The starting design is an antibody Fv modelled against translation initiation factor IF-1 of Coxiella burnetii, where it rests on a patch of strands and adjoining loops.

Target sequence: MAKEESIEMQGTVVDSLPNTTFRVKLENGHVVTAHISGRMRKHYIRILTGDAVTVELTPYDLTRGRIVYREAGKKPPTSKAEE

Starting design: VH: QVQLVQSGAEVKKPGSSVKVSCKASGYTFDIDPTSWVRQAPGQGLEWMGRIIADFDYRNYAQKFQGRVTITADKSTSTAYMELSSLRSEDTAVYYCARAELLDGSLTVMLYWGQGTTVTVSS VL: QSVLTQPPSASGTPGQRVTISCSGSSSLDGGFSVNWYQQLPGTAPKLLIYDNNKRLRGVPDRFSGSKSGTSASLAISGLQSEDEADYYCAAIDPSRAEDVFGGGIKLTVL

Backbone model:
Amino acid sequence: MAKEESIEMQGTVVDSLPNTTFRVKLENGHVVTAHISGRMRKHYIRILTGDAVTVELTPYDLTRGRIVYREAGKKPPTSKAEE
Amino acid sequence: QVQLVQSGAEVKKPGSSVKVSCKASGYTFDIDPTSWVRQAPGQGLEWMGRIIADFDYRNYAQKFQGRVTITADKSTSTAYMELSSLRSEDTAVYYCARAELLDGSLTVMLYWGQGTTVTVSS
Amino acid sequence: QSVLTQPPSASGTPGQRVTISCSGSSSLDGGFSVNWYQQLPGTAPKLLIYDNNKRLRGVPDRFSGSKSGTSASLAISGLQSEDEADYYCAAIDPSRAEDVFGGGIKLTVL
């Protein structure tokens, strides 16, 4: 299968759901349901409410995504980057 | 009730550019993609590209890559499609279509503009 | 390159059931949804069926959709004269995130 087109967005985890799934509020204000990537699962990365994450979405399903990165020592996002 | 109103018909010379506008009225959520689709006389529908303004995302069909530019102005709820280096084969009706999130799908073109006829002739 | 193939035409008489086909290559693999559009002469396309088999609100229940493997179908039962139109299937090519339309099928009601 060819590599799929994707969108990367920054966000903050706002809720934990079963099966390593989370609600993430993206920097544009939209809330998506995201699962942790296989690589992060393999490295035993834990995701908690309040964590800053990078989410990968497809342009044809913008309600679901994949968490591909967690920032250490996250800070809450502002409406614009550190206005 | 969403309504899409497009700019009027245009007659263009080969080598020039055309910019078609698509104004949405009625409230719509800006996460929704706006697509551009054209139809040459007697031919089928051909997808040209989409914009998702809230994600700053644009995607163009490979056939039009390098000639098409799709933009949006959120303050006026207007999308634009510009096609450059026009040829006679670009003579078509150009539609804008806006998706709506139906059961988690964003590939559904639910609302369509009335179409804009672009004629390319010398 | 993803292609959705439809026969160029079909016909039926009032009251009949007709089935309009759509065959895909990579666009229908991997479980991606198929949508169906109706285009009456001189008008913009109109969505009928989304997500393979879901009717848009207001679409008569005599229209139904299905998908199996690399093929999709739109069925119209109780055919009426106003069903004479062009019908397009559409799906996404996931490798480029492009919408792909079938070539369209002209349905004539005899």

Numbering is sequential along each chain. Heavy-chain Phe55, in CDR-H2, lies against target Ile7, Met9, Leu26, His30 and Leu62, while its neighbour Asp54 hydrogen-bonds to target Asn28 and His30. Both CDR3 loops gather around target Tyr60. All structures and outcomes described here are computed predictions, untested by experiment. Each step is compared with the reference, the best design up to that point.

The first step changes heavy-chain tyrosine 57 to tryptophan and threonine 107 to valine, and gives a predicted loss. Tyr57 hydrogen-bonds to target Glu5 and lies against Ile7 and Pro59, while Thr107 meets target Tyr60. The variant cannot be placed reliably, so crowding by the larger ring is only a possibility.

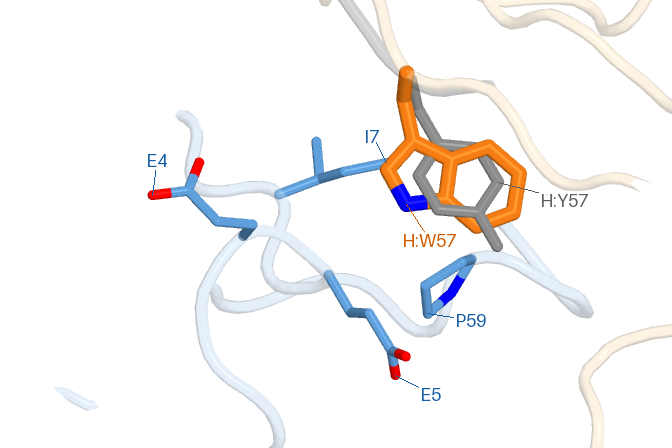
Heavy-chain tyrosine 57 (gray, overlaid on the new pose) to tryptophan (orange), with target Glu4, Glu5, Ile7 and Pro59 (blue). In every panel, a dashed line is a polar contact in that particular model; a bond that most other predictions lack is treated as absent in the text.

Changing heavy-chain isoleucine 31 to threonine and serine 105 to glycine scores about level with the reference. Residue 31 keeps target His30 but loses Leu62, and heavy-chain Asp54 loses its bond to His30. New hydrogen bonds, including those from heavy-chain Thr107 to target Tyr60, may compensate. Neither substitution is kept.

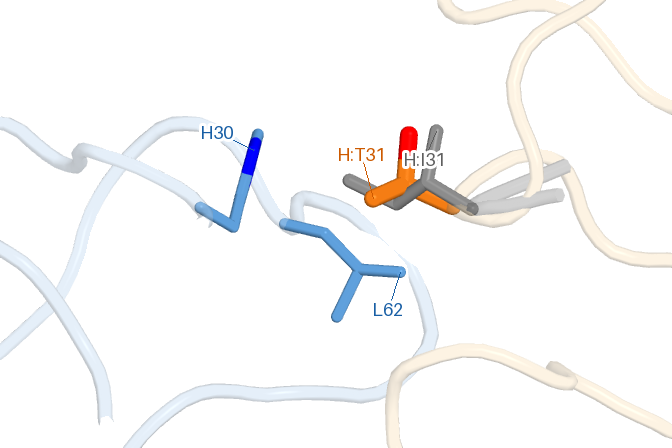
Heavy-chain isoleucine 31 to threonine, beside target His30 and Leu62.

Heavy-chain isoleucine 31 to leucine, with light-chain alanine 97 to asparagine, is disfavored by the calculation. In the reference, Ile31 touches target His30 and Leu62, and Ala97 touches target Glu5 and Pro59. No dependable arrangement emerges to explain the loss.

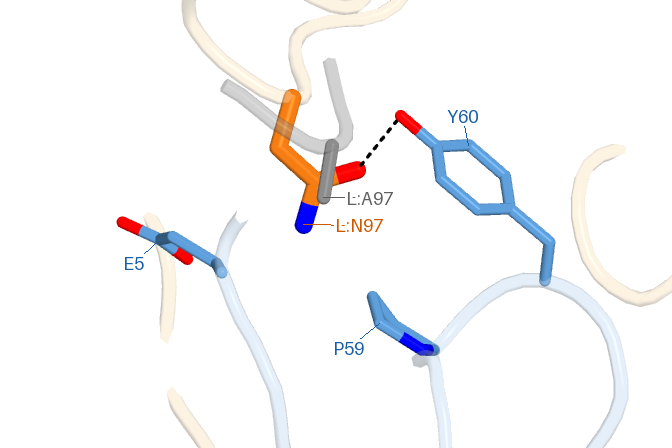
Light-chain alanine 97 to asparagine, near target Glu5, Pro59 and Tyr60.

The next step combines heavy-chain phenylalanine 55 to leucine and glycine 104 to tyrosine with light-chain phenylalanine 32 to aspartate and proline 94 to methionine, and scores below the reference. It removes one aromatic ring from the target's hydrophobic patch and another from beside target Tyr60. Reduced nonpolar packing is a plausible cause, but the pose is uncertain and no substitution is isolated.

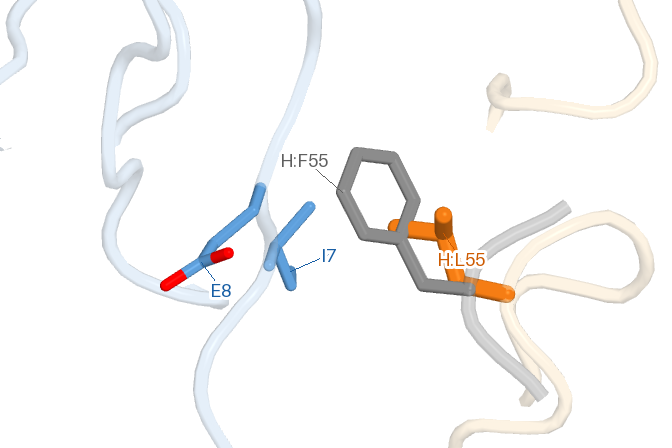
Heavy-chain phenylalanine 55 to leucine, with the old binder overlaid on the new pose near target Ile7 and Glu8.

Changing light-chain proline 94 to phenylalanine and alanine 97 to methionine brings a predicted gain. Residue 94 gives up target Glu4 and only grazes Tyr60. Met97 retains target Glu5 and Pro59 and adds packing and a backbone hydrogen bond with Tyr60, while heavy-chain Arg50 now engages target Pro59 and Tyr60. Fuller enclosure of this loop probably helps, and both substitutions enter the reference.

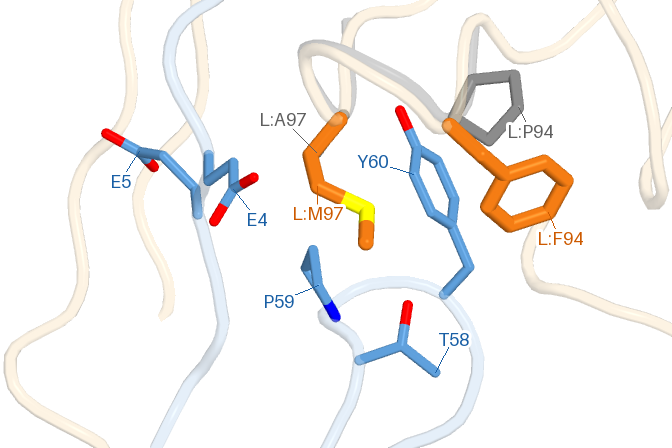
Light-chain alanine 97 to methionine and proline 94 to phenylalanine, with target Glu4, Glu5, Pro59 and Tyr60.

Heavy-chain asparagine 59 to lysine and leucine 101 to serine, with light-chain arginine 96 to glutamate and aspartate 99 to tryptophan, score far below this reference. Leu101 had rested on target Asp61, and Asp99 had hydrogen-bonded to target Tyr60; the other two were peripheral. Disrupting those loop contacts could be responsible, although the variant has no trustworthy pose.

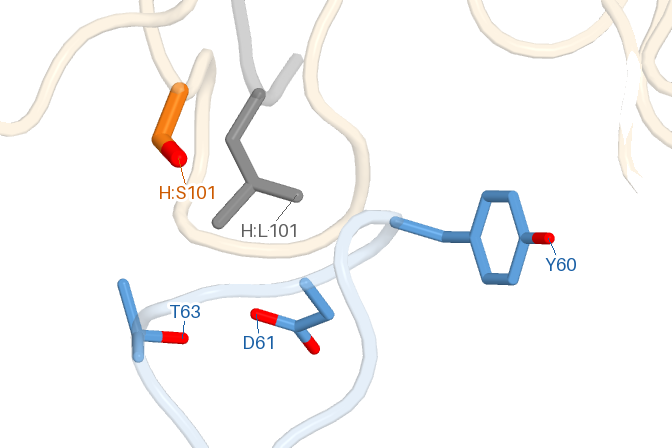
Heavy-chain leucine 101 to serine, near target Tyr60, Asp61 and Thr63.

Changing heavy-chain isoleucine 31 to alanine, phenylalanine 55 to tyrosine and tyrosine 57 to phenylalanine, plus light-chain methionine 97 to asparagine, leaves the prediction essentially unchanged. Both rings preserve their packing, and Asn97 keeps the backbone bond to target Tyr60. Its new bond to the backbone of target Glu5 may offset light-chain Asp99 losing its hold on Tyr60. The reference stands.

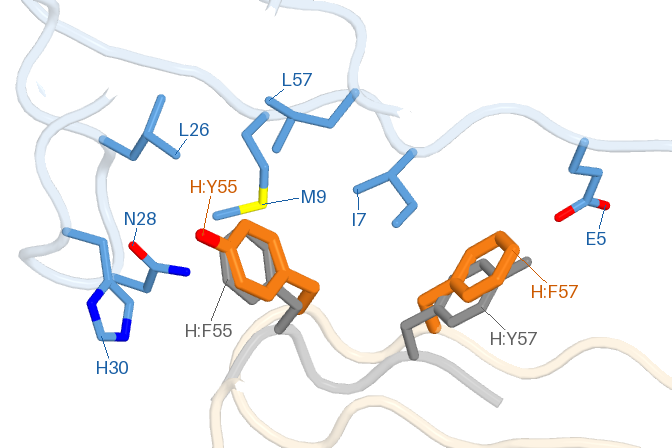
Heavy-chain phenylalanine 55 to tyrosine and tyrosine 57 to phenylalanine, with target Glu5, Ile7, Met9 and His30.

Heavy-chain isoleucine 52 to phenylalanine, leucine 101 to tyrosine and threonine 107 to methionine, with light-chain serine 95 to histidine, produce a large predicted loss. The original heavy-chain residues line the target loop from Pro59 to Leu62, whereas Ser95 makes no consistent contact. Larger side chains may not fit along that loop, but the model settles on no clear complex.

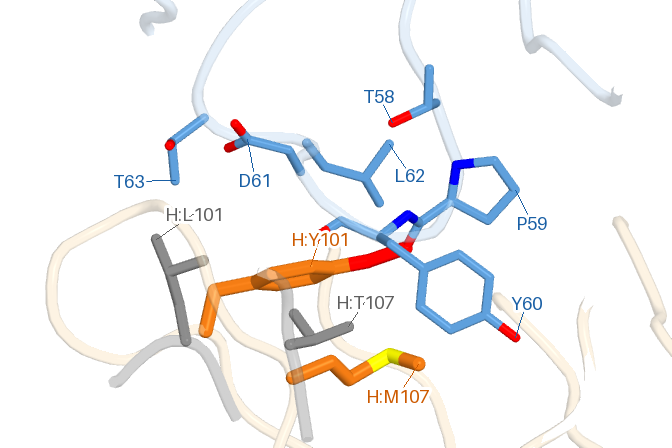
Heavy-chain leucine 101 to tyrosine and threonine 107 to methionine, along target Thr58 to Thr63.

With heavy-chain isoleucine 31 to alanine and leucine 101 to arginine, the design is expected to be a stronger binder. Ala31 largely withdraws from target His30 and Leu62. Arg101 lies against target Asp61 as leucine did, and its positive charge adds a salt bridge. That pairing is the likelier source of the gain, though it is not tested alone. Both substitutions are carried forward.

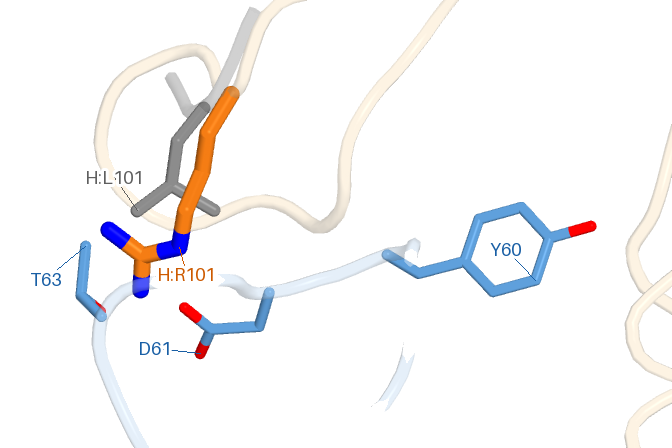
Heavy-chain leucine 101 to arginine, with target Tyr60, Asp61 and Thr63.

Heavy-chain phenylalanine 55 to tyrosine and threonine 107 to alanine make no appreciable difference to the score and are set aside. Tyr55 covers much of the hydrophobic patch, though no longer target Leu26 or Leu57. Ala107 keeps both the packing and the backbone-to-backbone bond with target Tyr60, suggesting that the threonine hydroxyl is dispensable.

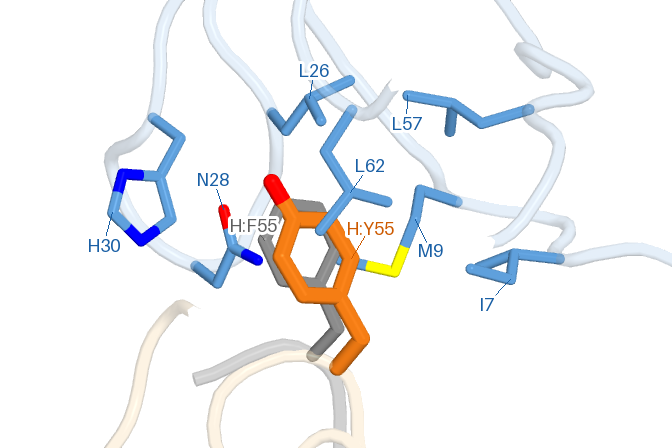
Heavy-chain phenylalanine 55 to tyrosine, among target Ile7, Met9, Leu26, His30, Leu57 and Leu62.

Pairing heavy-chain aspartate 54 to glutamine with light-chain methionine 97 to asparagine is strongly disfavored. Gln54 engages target Asn28 but loses the bond to His30. Asn97 hydrogen-bonds to target Glu5 and Tyr60, yet lacks methionine's packing from Thr58 to Tyr60. Because Asn97 also appeared in a neutral combination, suspicion falls on Gln54, although the backgrounds differ.

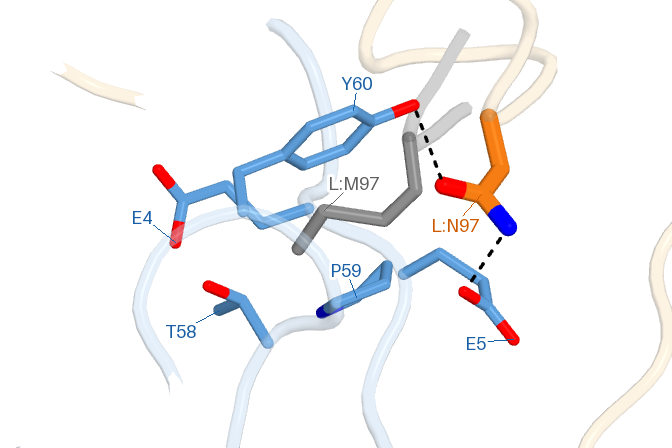
Light-chain methionine 97 to asparagine, with target Glu5, Thr58, Pro59 and Tyr60.

A step changing heavy-chain proline 33 to valine and light-chain phenylalanine 94 to arginine roughly ties with the reference, which is retained. Both positions only skim the target before and after, which may explain their tolerance. Some light-chain contacts with target Pro59 and Tyr60 disappear without evident cost.

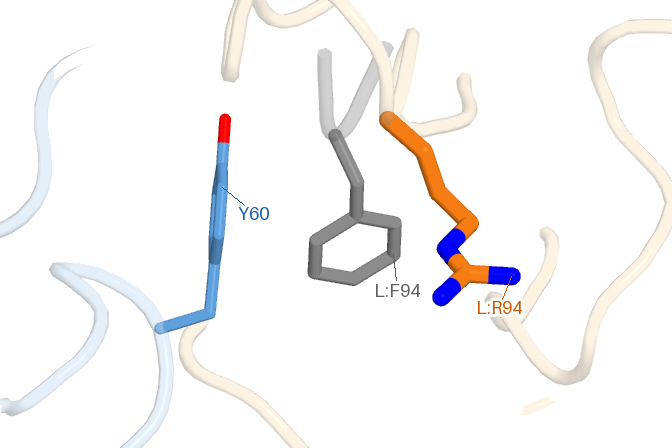
Light-chain phenylalanine 94 to arginine, shown with target Tyr60.

The variant with heavy-chain aspartate 54 to leucine and phenylalanine 55 to tyrosine is far inferior by the score. Leu54 touches target His30 but loses the hydrogen bonds to it and Asn28, and Tyr55 no longer reaches target Leu26 or His30. Since Tyr55 is tolerated elsewhere, the likely problem is a nonpolar residue at this polar edge.

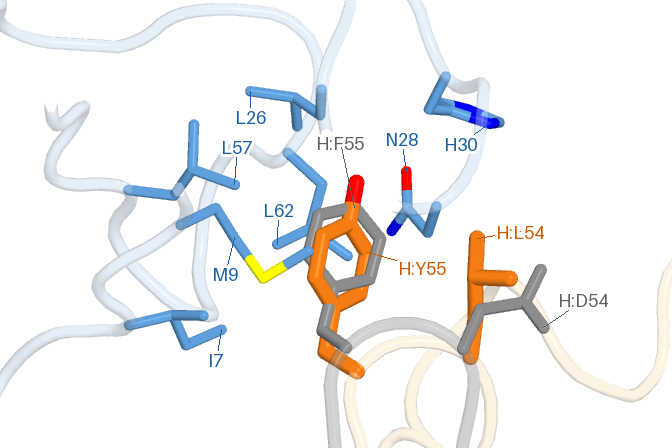
Heavy-chain aspartate 54 to leucine and phenylalanine 55 to tyrosine, with target Met9, Leu26, Asn28 and His30.

Changing heavy-chain isoleucine 52 to tyrosine and light-chain isoleucine 92 to phenylalanine is expected to give a much weaker binder. Ile52 sits against target Pro59 and Leu62, and Ile92 against target Tyr60. As in the earlier step with a ring at position 52, the placement becomes unreliable, which suggests limited room.

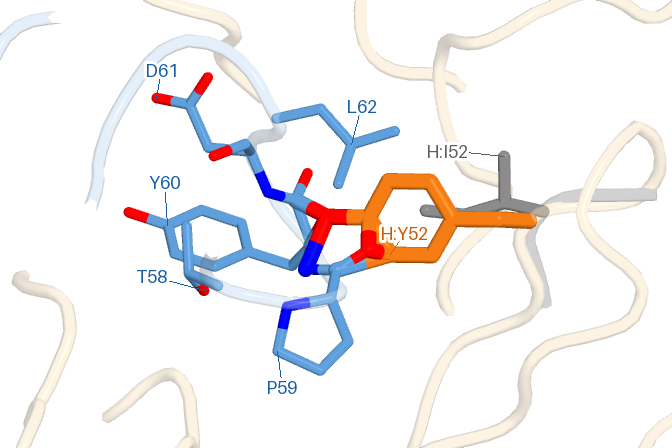
Heavy-chain isoleucine 52 to tyrosine, with the old binder overlaid on the new pose beside target Thr58 to Leu62.

Heavy-chain aspartate 30 to asparagine, phenylalanine 55 to tyrosine and threonine 107 to alanine, with light-chain arginine 96 to leucine, score about the same as the reference and are not adopted. Tyr55 again loses target Leu26 and Leu57, and Ala107 again holds target Tyr60. Positions 30 and 96 make little or no contact in either form.

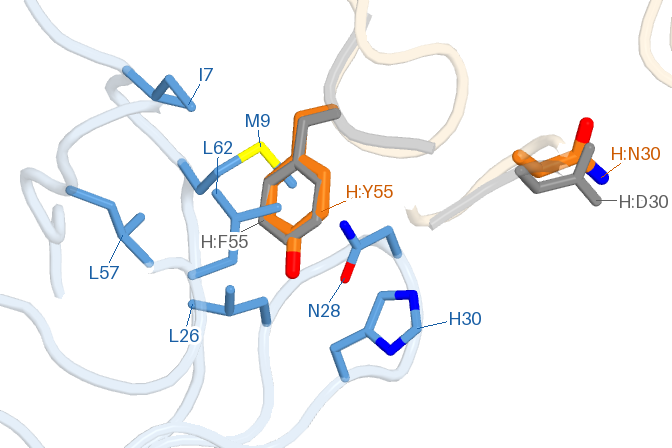
Heavy-chain phenylalanine 55 to tyrosine and aspartate 30 to asparagine, with target Ile7, Met9, Asn28 and His30.

Heavy-chain aspartate 32 to asparagine, alanine 53 to proline and threonine 107 to alanine, with light-chain arginine 96 to leucine, are favored by the calculation and kept. The contacts do not explain why: positions 32 and 53 have no stable target partner, and the other two keep their previous ones. Ala107 and Leu96 appeared in the preceding neutral step, so an indirect effect of Asn32 or Pro53, perhaps on loop shape, is plausible.

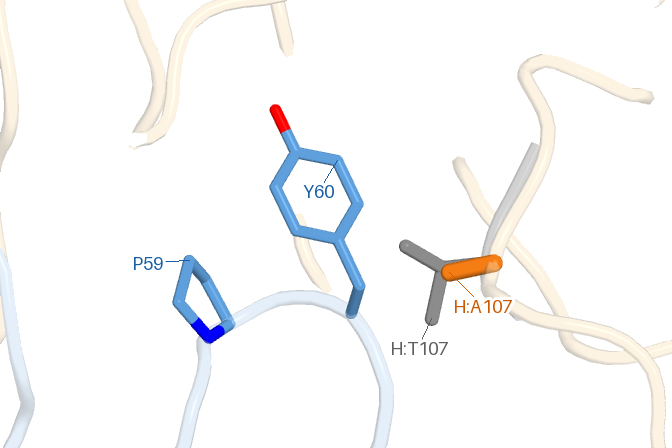
Heavy-chain threonine 107 to alanine, beside target Pro59 and Tyr60.

This design is the best overall and scores far above the start, with moderate confidence in its predicted interface. It carries heavy-chain Ala31, Asn32, Pro53, Arg101 and Ala107, and light-chain Phe94, Leu96 and Met97.

Final design: VH: QVQLVQSGAEVKKPGSSVKVSCKASGYTFDANPTSWVRQAPGQGLEWMGRIIPDFDYRNYAQKFQGRVTITADKSTSTAYMELSSLRSEDTAVYYCARAERLDGSLAVMLYWGQGTTVTVSS VL: QSVLTQPPSASGTPGQRVTISCSGSSSLDGGFSVNWYQQLPGTAPKLLIYDNNKRLRGVPDRFSGSKSGTSASLAISGLQSEDEADYYCAAIDFSLMEDVFGGGIKLTVL

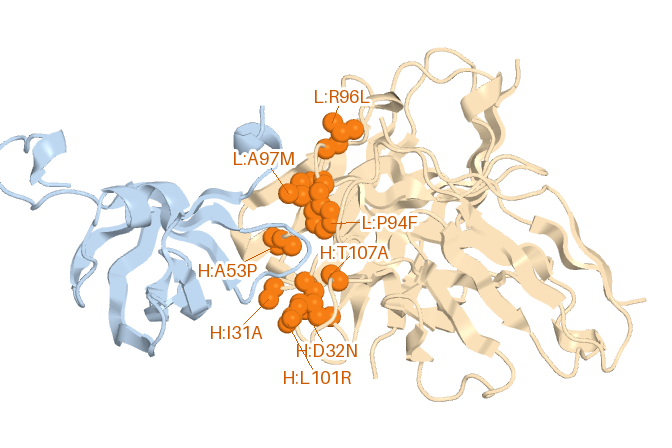
The whole final complex, with the target pale blue, the binder pale orange and the substituted side chains as orange spheres.

The predictions favor a binder that encloses the target loop from Pro59 to Leu62. Target Tyr60 is surrounded by nonpolar side chains (light-chain Ile92 and Met97, heavy-chain Leu106) and hydrogen-bond partners (heavy-chain Arg50, light-chain Asp99 and the backbone of a small residue at heavy-chain 107). A positive charge at heavy-chain 101 complements target Asp61. In heavy-chain CDR-H2, the preferred pattern is a compact aliphatic residue at 52, aspartate at 54 facing target Asn28 and His30, phenylalanine or tyrosine at 55 over the hydrophobic patch, and a similar ring at 57.

The substitutions to avoid are inferred from combinations: aromatic bulk at heavy-chain 52, glutamine or leucine at 54, loss of the ring at 55, and tryptophan at heavy-chain 57 or light-chain 99. Peripheral positions, such as heavy-chain 31 and 33 and light-chain 94, appear to allow more variety.